# A minibinder against an F5/8 type C domain-containing protein

Target, an F5/8 type C domain-containing protein: MLPENLTAVVARNEIWTGESATEPYEAGWAKEAVVFVRALKEPKGALPKARIEISADGMHWAPEGSEFALPGAKDAVVFQRVAHFGNFLRVAASLPTGAEIVVLVTLHLKA

Starting binder: HNEAERVKREARERLRELIRTGKNLRFRVGDFVIFRRGKQIFLQVGGTVDVLHADDMERSFEYIDEVVQEYYDAQ

Backbone model:
Amino acid sequence: MLPENLTAVVARNEIWTGESATEPYEAGWAKEAVVFVRALKEPKGALPKARIEISADGMHWAPEGSEFALPGAKDAVVFQRVAHFGNFLRVAASLPTGAEIVVLVTLHLKA
Amino acid sequence: HNEAERVKREARERLRELIRTGKNLRFRVGDFVIFRRGKQIFLQVGGTVDVLHADDMERSFEYIDEVVQEYYDAQ
Repeated sequence: MLPENLTAVVARNEIWTGESATEPYEAGWAKEAVVFVRALKEPKGALPKARIEISADGMHWAPEGSEFALPGAKDAVVFQRVAHFGNFLRVAASLPTGAEIVVLVTLHLKA
Repeated sequence: HNEAERVKREARERLRELIRTGKNLRFRVGDFVIFRRGKQIFLQVGGTVDVLHADDMERSFEYIDEVVQEYYDAQ
């Protein structure tokens, strides 16, 4: 059996304002992930931290505990490692009024 | 580039079918596979999968066009 890994693009060219989150991804087969967030345009306003959230069913979400800074400039990339996340995984952020970021969010998943 | 436009067109048609039927079908379109798993629709090529917006067809069409164009531009 070939080693399993996958790149999942869970937000592409998505404008984040207010309460924002990626599409959930059913990643239960994977042991670990590296989450990448790239700013596709110059962000506006005061950016909050992003947070990792997990879910057993893809509908009811709990904080995984990891938080990381969103990228602060056009084409900047940030990452966060996460493991032991169970099944569904997403990236979320609560952007204050006046803040905006256009993102590409990718999960690199390894079994 | 003619292949890119053909793939975009066919993938859009398959997306329409996946949304309309709600069935967990899987279609090969060129180097891509488009498929539904429950409430989510996916567009995959090689080791990369994009999660599409199953409840927003127009947005998903733009998504498909961008992903397919980017793939063929890199060939």

All structures and outcomes here are computed predictions, not measurements of binding.

## Charged partners of strand 2 and helix 2

The first mutant, R37K, improves the modelled interface. On binder strand 2, lysine forms the same salt bridge with target E26 that arginine does, so the contacts do not explain the gain. This mutant becomes the current lead.

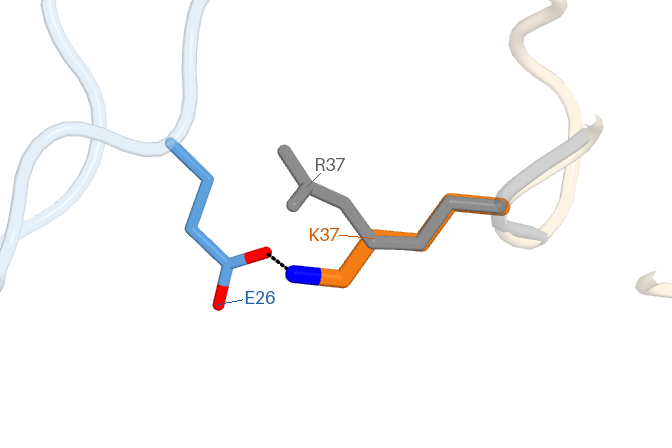
R37K beside target E26, with the old side chain in gray, the new one in orange and the target in blue. These views use one predicted model apiece and draw its polar contacts as dashes; the text counts only contacts that most of the models share.

Y63D, in binder helix 2, is predicted to stabilize the complex further and is carried forward. Both side chains rest against target R12, but their surroundings change: binder E66 gains a salt bridge to target R12 and a hydrogen bond to target N13, while binder V51 meets target V10. Replacing the bulky ring with a small acid may let the helix settle around the arginine.

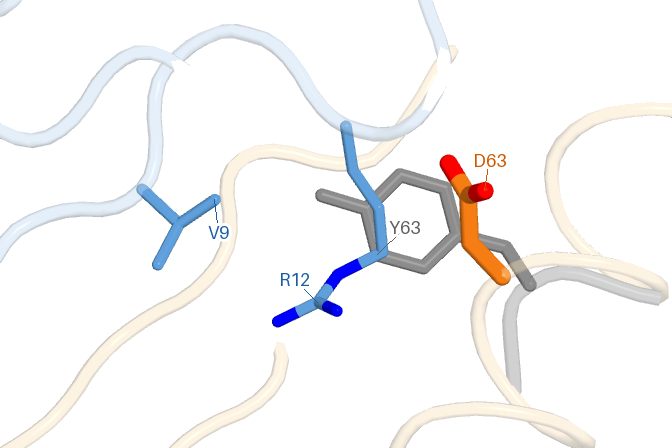
Y63D with target V9 and R12.

## Strand 4 and its neighbours

D50Y leaves the modelled interface essentially unchanged and is not kept. This strand 4 position retains its contact with target V9 but loses its salt bridge to target R12, and binder E66 loses its hydrogen bond to target N13. Binder D63 now pairs with the arginine, which may compensate.

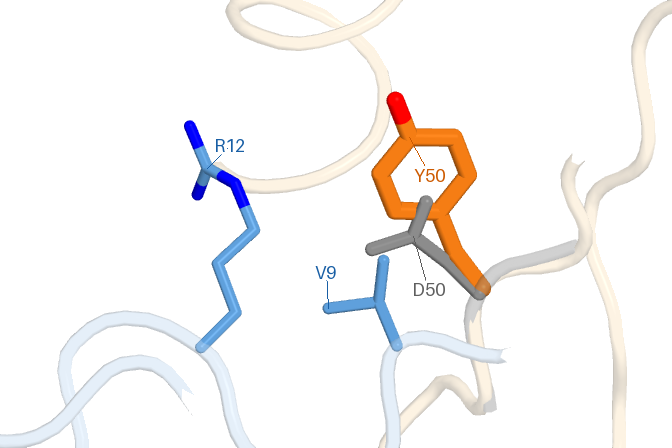
D50Y with target V9 and R12.

With Q40L, the modelled interface deteriorates, so the current lead stands. Glutamine on binder strand 3 hydrogen-bonds to the backbone of target P24. Leucine lies against target E23 instead, and this nonpolar contact seems a poor replacement for the bond.

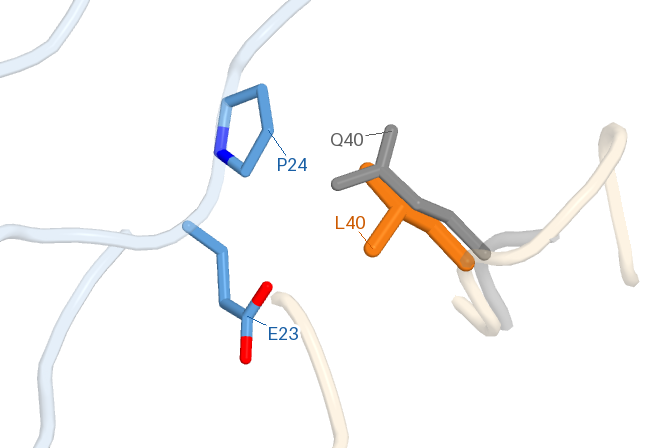
Q40L beside target E23 and P24.

V49I makes little difference to predicted stability, and valine stays. Either residue sits against target L6, A8 and Y25 while its backbone hydrogen-bonds to target T7 and V9. The strand pairing persists, and the site appears to accept an extra methyl group without rewarding it.

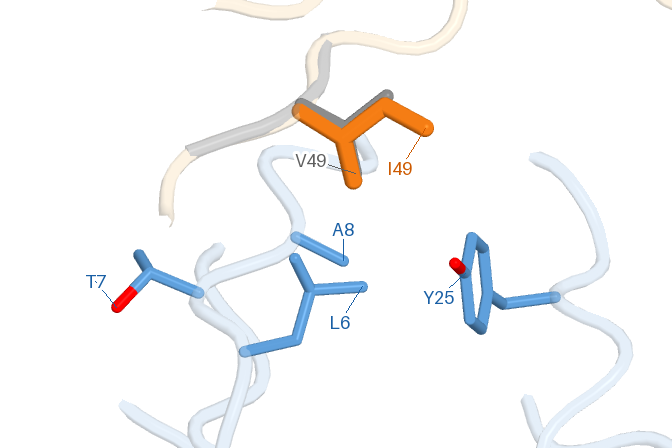
V49I among target L6, T7, A8 and Y25.

The reversal K37R is predicted to be about neutral, and the current lead keeps lysine. Arginine now only grazes target E26, where lysine makes a salt bridge. Alongside the earlier gain from R37K, this suggests that any preference for lysine is modest or depends on context.

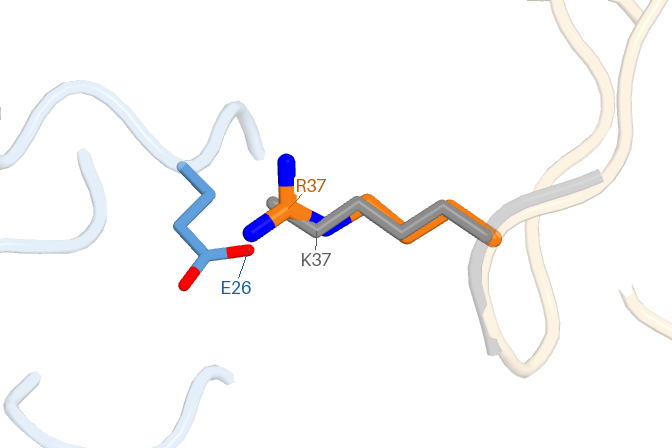
K37R beside target E26.

T48D is predicted to destabilize the complex severely and is discarded. Threonine on binder strand 4 nestles against target T7, whereas aspartate makes only glancing contact with target L6 and T7. A β-branched residue suits a strand, while aspartate favors that conformation less and is costly to desolvate. Either factor could weaken the pairing.

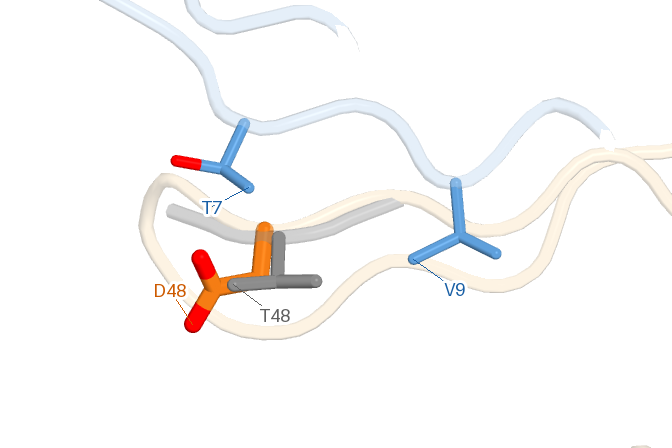
T48D with target T7 and V9.

## Around target R12 and P24

The modelled interface holds steady with R59H, which is not adopted. From binder helix 2, arginine hydrogen-bonds to the backbone of target R12 and N13 and forms a salt bridge with target E14. Histidine keeps only the bond to R12, suggesting that the other contacts add little.

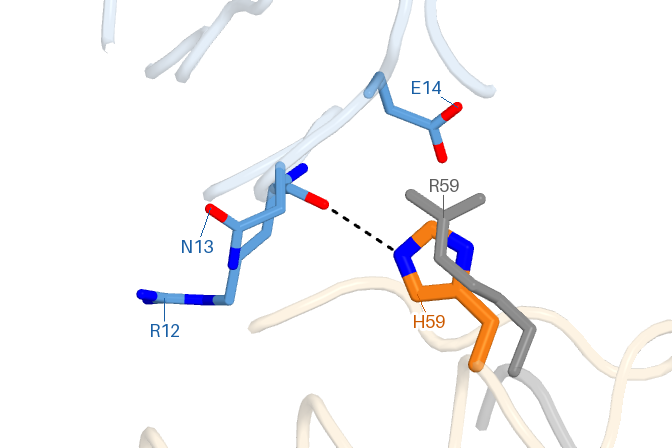
R59H with target R12, N13 and E14.

D50F has no appreciable effect on predicted stability, so aspartate remains. Phenylalanine lies against target V9 and R12, and binder D63 takes over the salt bridge to that arginine. As with tyrosine, a nearby acid seems to cover for the missing charge.

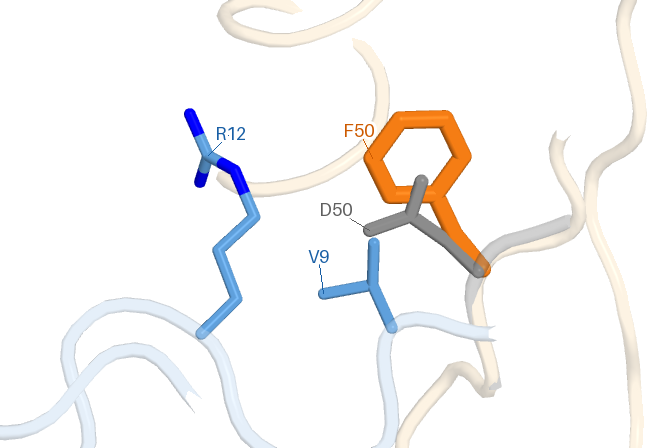
D50F with target V9 and R12.

Q40Y causes the modelled interface to deteriorate and is set aside. The ring contacts target E23 and P24, but the hydrogen bond to the P24 backbone disappears. Leucine and tyrosine share this loss, which points to the glutamine amide as the useful feature.

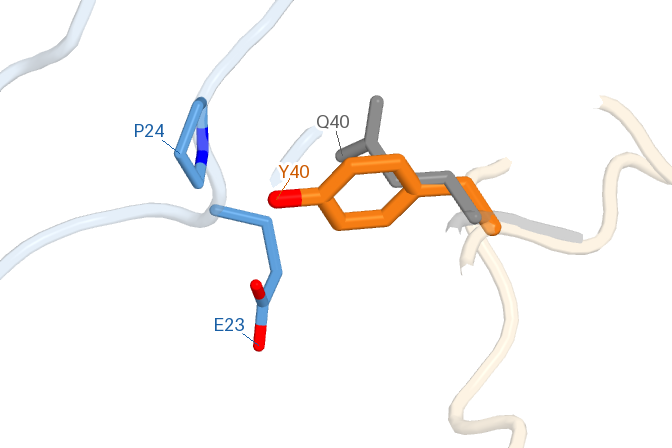
Q40Y beside target E23 and P24.

## Strand 4 and its flanking loops

G47N+H53K+R59K is predicted to stabilize the complex and becomes the current lead. In one binder loop, N47 preserves glycine's backbone hydrogen bond to target T7. In the other, K53 forms salt bridges with target E14 and E23, which histidine scarcely reaches.

Binder K59 retains the bond to the backbone of target R12 but gives up target N13 and E14, and binder V51 loses contact with target V10. A long, positive side chain between the glutamates is a plausible source of the gain, although no mutant isolates it.

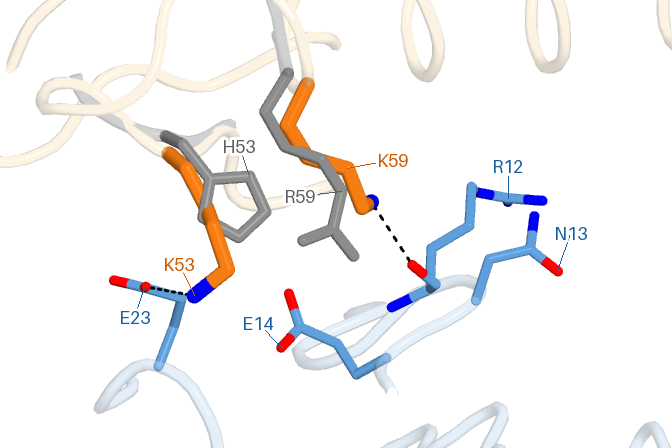
R59K and H53K with target R12, N13, E14 and E23.

The modelled interface deteriorates with D50N+V51L+K53L, and none of these substitutions is kept. Binder N50 offers target R12 a hydrogen bond in place of a salt bridge, L51 stays paired with target V9 but loses target Y25, and L53 forfeits the salt bridges to target E14 and E23. New contacts from binder N47 to target N5 and binder K59 to target N13 apparently fail to compensate. The separate costs cannot be resolved.

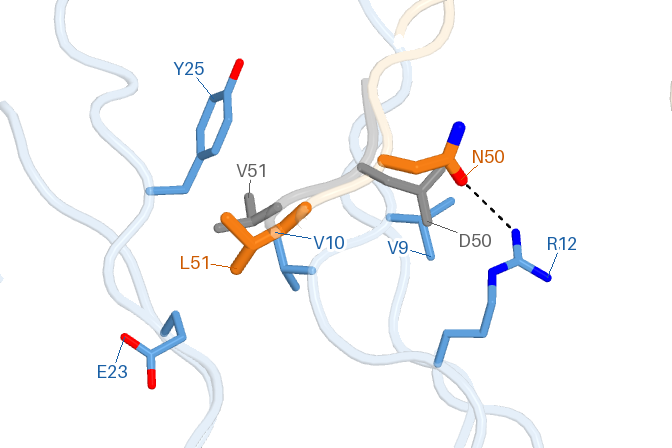
V51L and D50N with target V9, V10, R12, E23 and Y25.

## Helix 2 and the surrounding sites

Q40Y+K59R+D63Y is predicted to destabilize the complex greatly, leaving the current lead in place. Binder Y40 loses the bond to target P24, and binder E66 loses its bond to target N13. Yet binder R59 regains target N13 and E14, Y63 hydrogen-bonds to target E14 and the R12 backbone, and V51 again meets target V10. Added contacts need not mean a better interface. The single mutants implicate the tyrosines more than position 59, though only by inference.

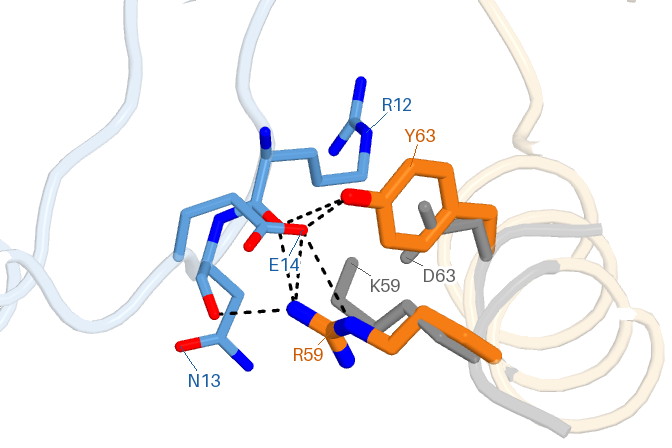
K59R and D63Y with target R12, N13 and E14.

With N47I+D50L+E66W, the modelled interface deteriorates and the mutant is dropped. Binder I47 keeps the backbone bond to target T7, although neighbouring T48 loses its packing there. Binder L50 and W66 cannot form salt bridges with target R12, and the bond from position 66 to target N13 is gone.

Binder V67 and E70 also lose their hold on target R12, while binder K59 brings a like charge close to it. Binder D63 gains a salt bridge to the arginine and V51 touches target V10, but the acidic surroundings may now be too depleted for this to suffice.

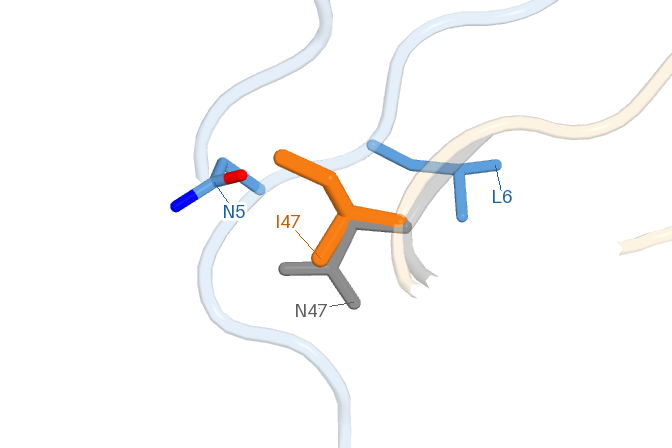
N47I near target N5 and L6.

Q44E+D63P+E66R makes the modelled interface deteriorate sharply and is rejected. On binder strand 3, position 44 loses a faint contact with target L6. Binder P63 and R66 hardly reach target R12, R66 no longer bonds to target N13, and K59 loses its bond to the target backbone. Proline probably distorts the helix, and the charge reversal at 66 may repel the target arginine, but these effects are not separated.

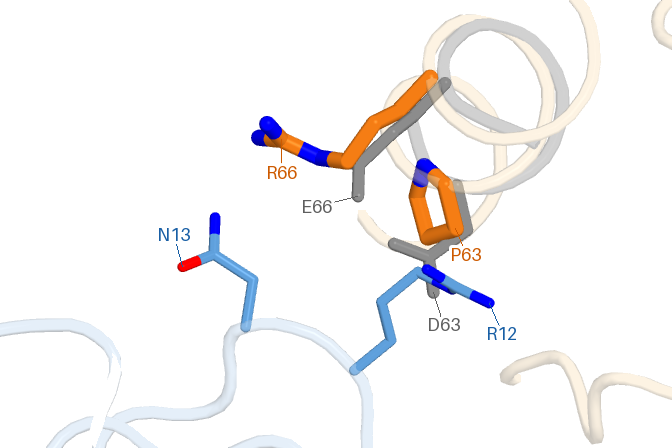
E66R and D63P with target R12 and N13.

## Strand 3 and the periphery

R26E+K39N+Q40Y is predicted to destabilize the complex and is not retained. Position 26, on binder strand 1, has no persistent target contact with either side chain, and the loop substitution K39N removes only a marginal contact with target M59. Binder V51 gains contact with target V10, while Y40 again trades its hydrogen bond for packing against target E23 and P24. Q40Y is unfavorable alone and could account for the result.

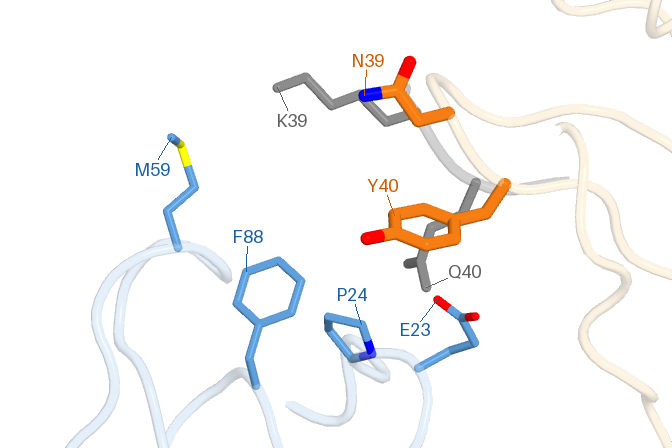
Q40Y and K39N with target E23, P24, M59 and F88.

## The whole interface

The best design carries R37K+G47N+H53K+R59K+Y63D. Its modelled interface improves greatly on that of the starting binder and is predicted with confidence.

Its sequence: HNEAERVKREARERLRELIRTGKNLRFRVGDFVIFRKGKQIFLQVGNTVDVLKADDMEKSFEDIDEVVQEYYDAQ

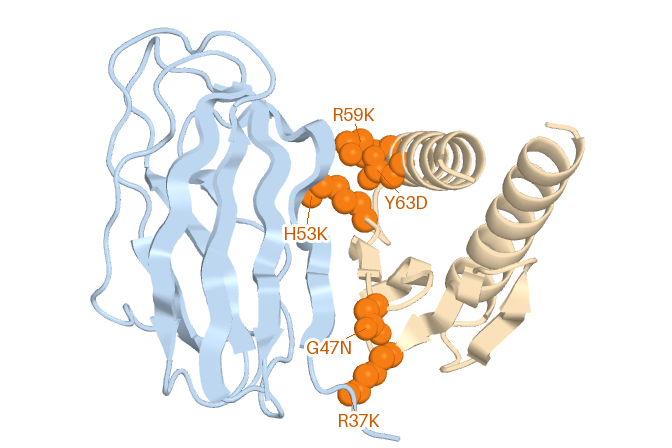
The whole complex, with the target in pale blue, the binder in pale orange and side chains that differ from the start as orange spheres.

The predictions favor a binder whose strand 4 and preceding loop pair with the backbone of target T7 and V9. β-Branched residues suit this strand: threonine at 48, valine or isoleucine at 49, and valine at 51. Binder positions 49 and 51 also cover target Y25, together with F42, which is never varied.

Around target R12, they favor an acidic patch of binder D50, D63, E66 and E70, with V67 providing packing. Position 50 tolerates an aromatic ring, apparently because D63 can take over its salt bridge. The target's acids are matched by binder lysines, K37 for E26 and K53 for E14 and E23, although the evidence for K53 comes only from combined substitutions. Binder position 40 does best with glutamine bonded to the backbone of target P24, while position 59 appears permissive.

The models argue against aspartate at binder position 48, leucine or tyrosine at 40, and tyrosine at 63. Less directly, they also disfavor proline in helix 2 and combinations that strip or reverse the negative charge facing target R12.